# A nanobody at the surface of ribonuclease VapC

The target is ribonuclease VapC from Alphaproteobacteria: MTAVLDASAALAVIFGEPGEARVRRAMNAGAAMSTVNLAEVVARLARIGRSRDEIARVRESLMAGLAFIDVDESVAVEAGLAIVVTRDHGLSLGDRICLMLAKARGVPVLTADGGMAAVADGLGVTVELIR

The starting binder is a nanobody (VHH): QVQLQESGGGLVQAGGSLRLSCAASERTFFLFLVGWFRQAPGREREFLAQITGIRDKTYYAESVKDRTTISRDNAKNTVYLEMNNLNADDTGIYFCAAVLFARYLREDEVQYWGQGTQVTVSS

Folding the sequences together gives this model.
Amino acid sequence: MTAVLDASAALAVIFGEPGEARVRRAMNAGAAMSTVNLAEVVARLARIGRSRDEIARVRESLMAGLAFIDVDESVAVEAGLAIVVTRDHGLSLGDRICLMLAKARGVPVLTADGGMAAVADGLGVTVELIR
Amino acid sequence: QVQLQESGGGLVQAGGSLRLSCAASERTFFLFLVGWFRQAPGREREFLAQITGIRDKTYYAESVKDRTTISRDNAKNTVYLEMNNLNADDTGIYFCAAVLFARYLREDEVQYWGQGTQVTVSS
Repeated sequence: MTAVLDASAALAVIFGEPGEARVRRAMNAGAAMSTVNLAEVVARLARIGRSRDEIARVRESLMAGLAFIDVDESVAVEAGLAIVVTRDHGLSLGDRICLMLAKARGVPVLTADGGMAAVADGLGVTVELIR
Repeated sequence: QVQLQESGGGLVQAGGSLRLSCAASERTFFLFLVGWFRQAPGREREFLAQITGIRDKTYYAESVKDRTTISRDNAKNTVYLEMNNLNADDTGIYFCAAVLFARYLREDEVQYWGQGTQVTVSS
């Protein structure tokens, strides 16, 4: 495992947006994403009208290079505590879970969200902007 | 495994139009970046046009941009290339190409190629 993706990074691959090549390289080397961030990806696809079956196909296609990691109690606690650092940067619970999963695994987060990069040092997590 | 089948090639009069189809049976085809290359006799394969999965964003080679349209119909798992004002330089083999989860078609990164369909432009 070489990186953890947030929803924005996964969507860059899915939609062919700027930065997708960097994310594809991480996926080729083995990347991960929390199931909370998967829920965000699924929600975005549902909002643009993709059916349950189409979304299942997206998930299956991503699994070749992307492991979906359930959030355990340890990561959940750390994501809750992270609010102290992140509260003024507009980061969601999903963002905090993504950051704390990456911290637990000792790997960077890949994201399109500059707000995540802004809190990286305060949380002791490496964050790489894909664009 | 994805199998791509081109159709719509053949003999076309100069000044006319072509409409090529690239069909796949793969259920995830709507996720694929799909596009077209062509190869004229004695020349290297050249990129013509592409369309992304899901959002259907298009990109065209500058040399054909003003007379070319790429589109897709996800209900039929098919991508179309239309080109107008054909001339002898448009003669060649036209190839459908597909890559899962990509932004730009790069010839060396194409995952699946069609067999190609011949287009011949006559005067």

The site is mostly helical. Target residues V13, I14, F15, V58 and L62 offer a hydrophobic patch. A polar helix face carries D53, E54, R57, E60 and S61, while the G16–P18 loop leads to E20 and R24. Initially, the binder's CDR1 lies along target R57, CDR2 covers F15, and CDR3 reaches from the patch to the loop. Numbering is sequential along each chain and follows no antibody scheme.

Every structure and binding effect described here is a computational prediction, not a measurement.

## Around target S61 and F15

With L31T/R55L, the modelled interface improves over the starting design. Binder T31 keeps the leucine's contact with target V58 and adds a hydrogen bond to S61, as suits a side chain bearing both a methyl and a hydroxyl. Binder L55 still rests on target F15, but no longer places a positive charge near R44. Either change could outweigh the hydrogen bonds that CDR3 loses to target G16 and R24. Both substitutions are carried forward.

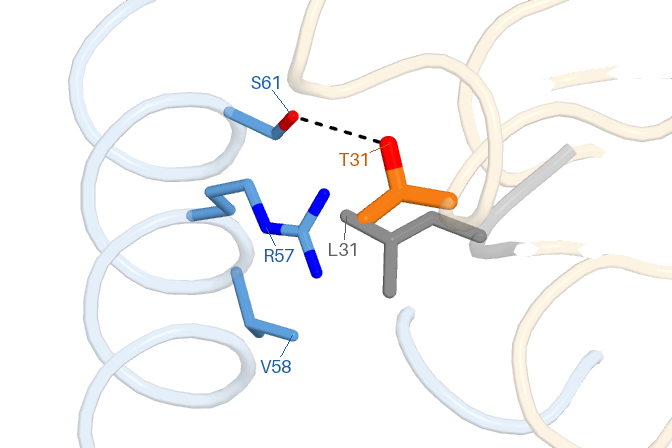
L31T beside target R57, V58 and S61, with the old side chain in gray, the new one in orange and target residues in blue. Here and below, any dashes link polar atoms that lie close in one sampled model; the text goes by what most predictions agree on, which may be fewer bonds.

The mutant L100N/A102F is predicted to bind far more weakly than the best design so far. Binder L100 lies against target S61, and A102 grazes E20 and R24. The mutant cannot be placed reliably, so its contacts are unknown. Loss of a nonpolar contact and crowding by the new ring are both plausible causes.

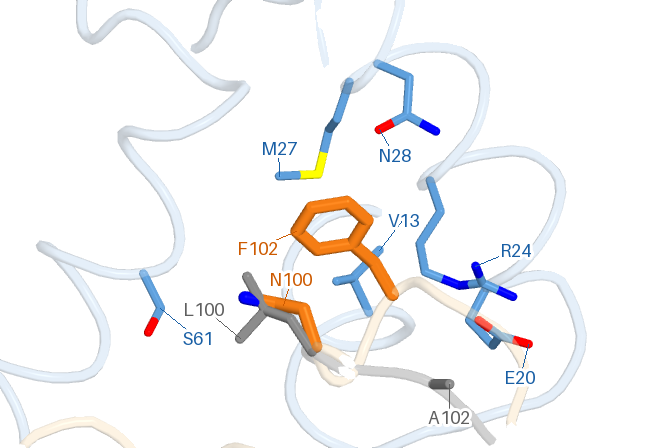
A102F and L100N, laid onto the earlier design's pose, near target E20, R24 and S61.

Under L55F/R103W, computed binding goes down. Binder F55 retains target F15 and also reaches I48. However, whereas binder R103 extends along target G16, E17, P18 and E20, the tryptophan meets only F15 and G16. Binder R106 also comes close to the like-charged target R24. A flexible cation probably suits the acidic stretch better than a rigid ring does, although the pairing leaves the cause open.

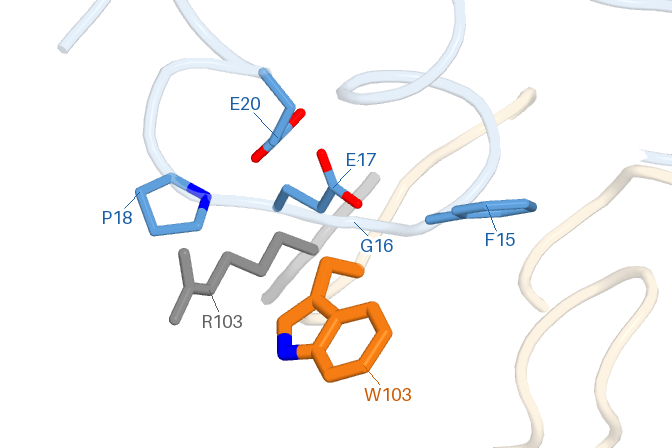
R103W beside target F15, G16, E17, P18 and E20.

T28Q/L100D is expected to hurt greatly. In the best design so far, binder T28 contacts target R57 and E60, and L100 contacts target S61; the mutant has no dependable bound arrangement. As with asparagine, a polar residue at binder position 100 may be costly to strip of water, but the glutamine could contribute too.

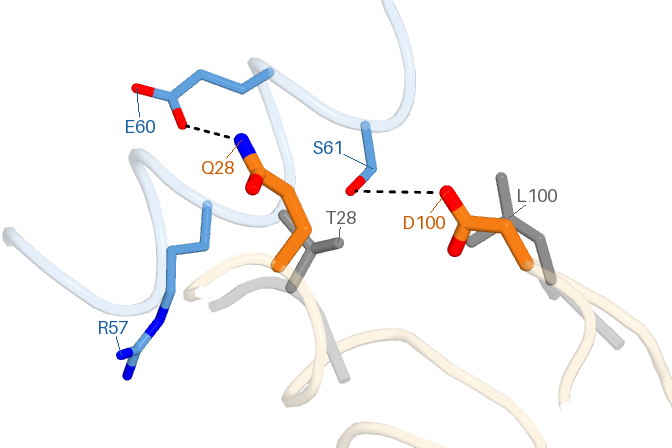
T28Q and L100D with target R57, E60 and S61.

## The target loop at G16

For L33H/R103Y, the modelled interface deteriorates sharply. Binder L33 has no persistent target contact, while R103 follows the target loop to E20. No trustworthy placement emerges for the mutant. Tyrosine removes the charge beside that acidic stretch, and histidine might disturb the binder's own packing, but neither explanation is isolated.

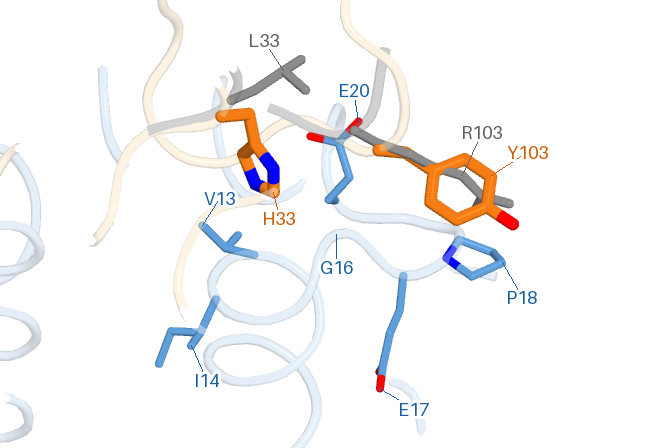
R103Y and L33H with target V13, I14, G16, E17, P18 and E20.

For K57R/V99I, computed binding goes up. At binder position 57, lysine only brushes target F15, and arginine brushes G16 as well. Binder I99 just reaches target R24, where valine had no lasting contact. These marginal touches explain little. The benefit may be indirect, since binder F101 regains its backbone hydrogen bond with target R24, and binder R103 its bond to the backbone of target G16. Both substitutions are kept.

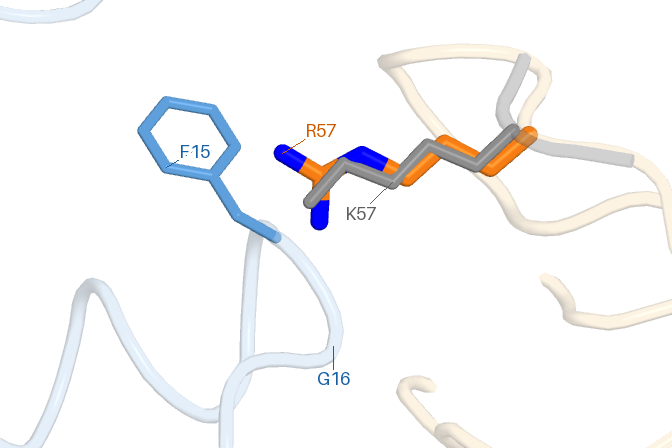
Binder K57R next to target F15 and G16.

## The acidic flanks

R27Q/T28Q is predicted to weaken binding. In the best design so far, binder R27 forms salt bridges with target D53 and E60, despite lying against the positive target R57. Glutamine hydrogen-bonds to that arginine but gives up the bridges. Binder Q28 trades threonine's hydrogen bond to target S61 for one to E60, and binder T31 loses S61 too. The new neutral bonds apparently do not repay these losses.

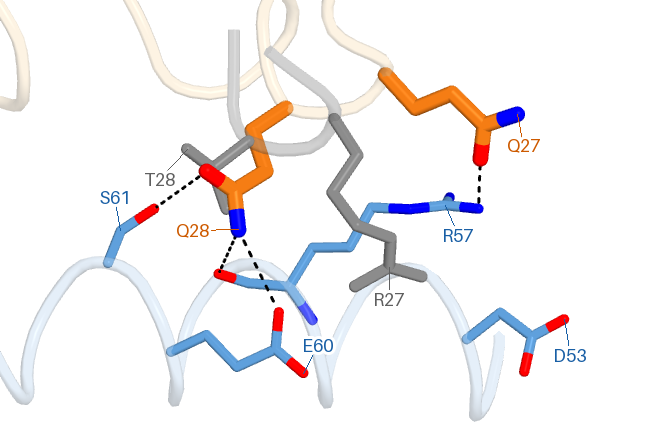
T28Q and R27Q facing target D53, R57, E60 and S61.

With L55E/R103S, computed binding falls steeply. Binder E55 still touches target F15, though a carboxylate is a poor partner for a hydrophobic surface. Binder S103 retains target G16 but loses E17, P18 and E20, and the salt bridge from binder E109 to target R24 disappears. The result is consistent with a need for both length and positive charge at position 103, with the glutamate possibly sharing the blame.

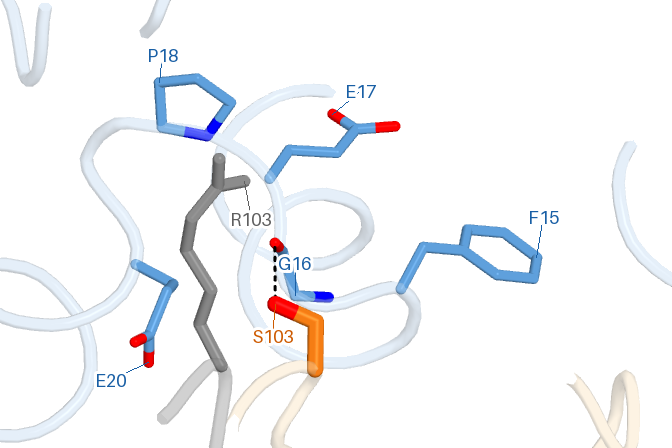
R103S alongside target F15, G16, E17, P18 and E20.

## The hydrophobic patch

G53Y/F101Y makes the modelled interface deteriorate markedly. Binder G53 lightly touches target I14, whereas the tyrosine finds no stable partner. Binder F101 nestles among target V13, I14, S61 and L62; Y101 gains a hydrogen bond to S61 and contact with R24, but leaves I14. Its hydroxyl may fit poorly in these largely nonpolar surroundings, and replacing glycine may separately strain CDR2.

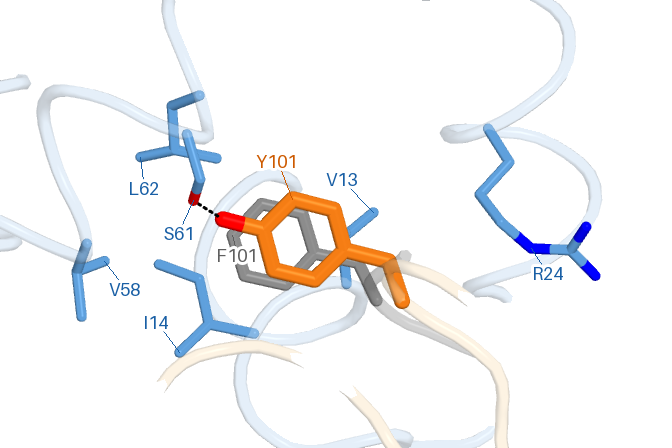
F101Y among target V13, I14, R24, V58, S61 and L62.

The binder substitutions R57L/F101I are expected to hurt severely. Binder R57 only skims the target, while F101 sits in the patch, making the lost ring the likelier cause. A shorter, branched isoleucine may not cover the same surface, but the mutant's position is too uncertain to confirm this.

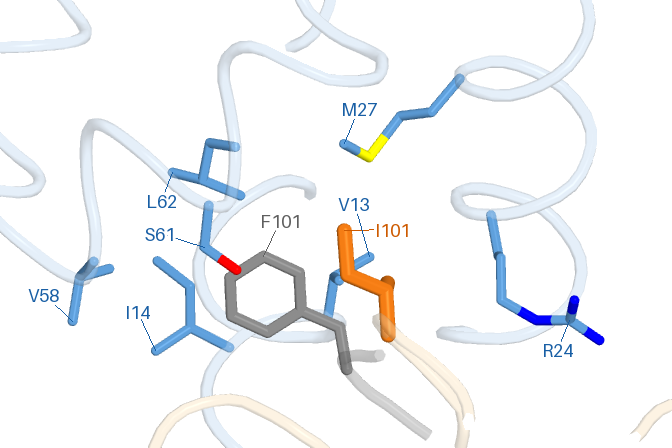
F101I with target V13, I14, R24, M27, S61 and L62.

The mutant I54V/Y104R is predicted to bind more tightly. Binder V54 preserves isoleucine's contacts with target I14 and F15 and its backbone hydrogen bond to R50. Binder Y104 has no consistent contact, whereas R104 just reaches target E20. Neighbouring binder R103 gains a backbone hydrogen bond with E20 and loses its bond to G16. Extra positive charge near the acidic stretch may help, as may the smaller valine. Both join the best design so far.

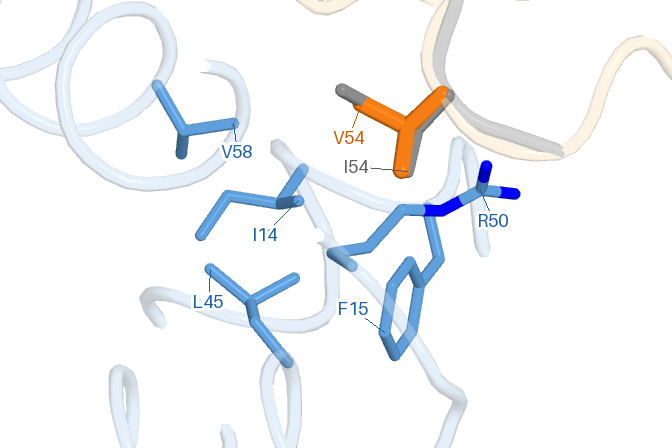
I54V near target I14, F15, L45, R50 and V58.

With T31L/V54I, which restores the starting residues at these positions, computed binding drops. Binder L31 keeps target V58 but cannot make threonine's hydrogen bond to S61. Binder I54 holds target F15 while losing I14 and the bond to R50. Binder T28 and F30 also part from target E60 and V58 respectively, suggesting that the larger side chains seat the loops less well.

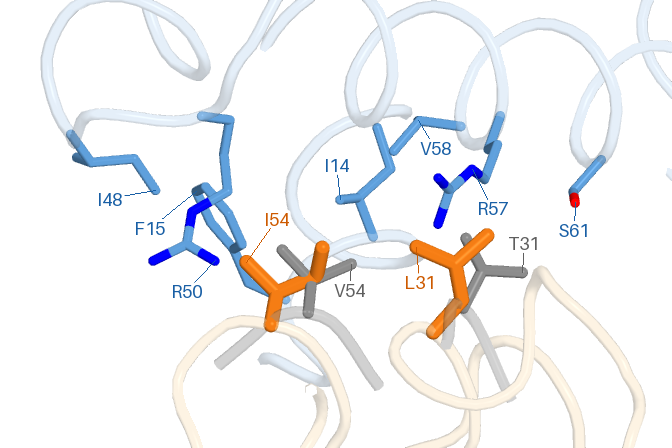
V54I and T31L with target I14, F15, R50, V58 and S61.

## Between the polar helix face and the patch

R27I/F101Y sends computed binding far down. Binder I27 has no sustained target contact, so the salt bridges to D53 and E60 vanish. Binder Y101 keeps target V13, I14 and L62 and hydrogen-bonds to S61, while binder T31 loses its own bond to that serine. Both mutants containing Y101 fare badly, but each carries another suspect substitution.

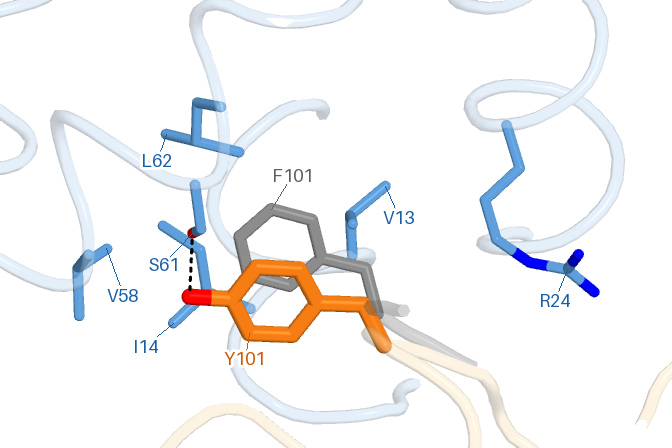
F101Y surrounded by target V13, I14, R24, V58, S61 and L62.

R27K/F30V is predicted to bind much more weakly. Binder K27 keeps the positive charge and still lies on target R57, yet forms no salt bridge with D53 or E60. Binder V30 also retains target R57, but lacks the phenylalanine's reach to E54 and V58. Arginine's broad guanidinium group may matter beyond its charge, although the lost ring could also explain the outcome.

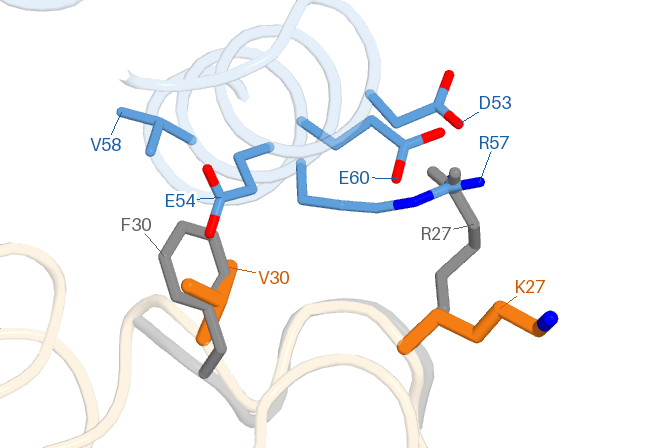
R27K and F30V opposite target D53, E54, R57, V58 and E60.

With V54I/I99V, the modelled interface deteriorates. Both binder positions keep their contacts: 54 with target I14, F15 and R50, and 99 faintly with R24. The only loss is elsewhere, between binder T28 and target E60, so the contacts do not readily explain this result.

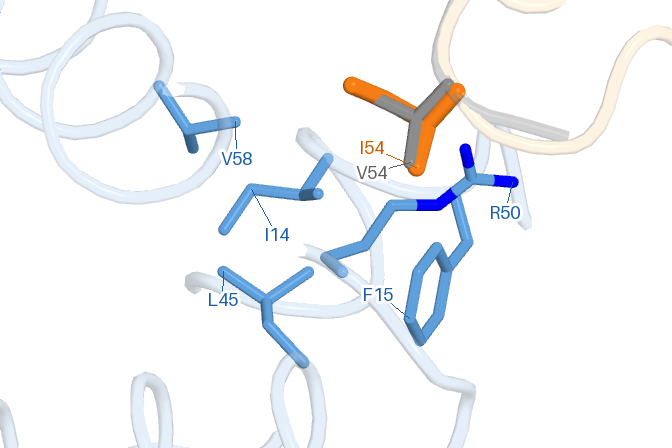
V54I beside target I14, F15, L45, R50 and V58.

## The whole interface

The best design overall carries L31T/I54V/R55L/K57R/V99I/Y104R: QVQLQESGGGLVQAGGSLRLSCAASERTFFTFLVGWFRQAPGREREFLAQITGVLDRTYYAESVKDRTTISRDNAKNTVYLEMNNLNADDTGIYFCAAILFARRLREDEVQYWGQGTQVTVSS

It is predicted to bind far more tightly than the starting design, with moderate confidence in the modelled interface.

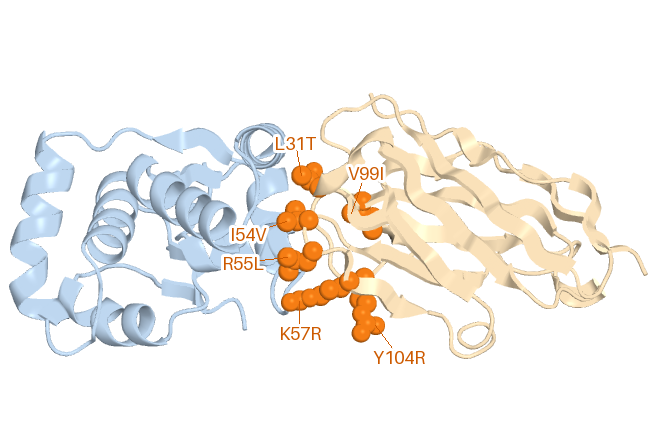
The final complex, with the target in pale blue, the binder in pale orange and side chains that differ from the start as orange spheres.

Because substitutions come in pairs, preferences at single positions remain inferences. Along the polar helix face, the predictions favor arginine at binder position 27 to bridge target D53 and E60, an aromatic ring at 30, and threonines at 28 and 31 to hydrogen-bond with target S61. On the hydrophobic patch they favor binder F101, with L100 beside it and the modest aliphatic side chains V54 and L55 against target F15. Toward target E17 and E20 they favor long cations, binder R103 and perhaps R104, while binder E109 pairs with target R24.

The predictions disfavor replacing binder R27, F101 or R103, placing polar residues at 100 or charges at 55, and adding large rings at 53 or 102. They favor a new hydrogen bond chiefly where existing packing and salt bridges survive it.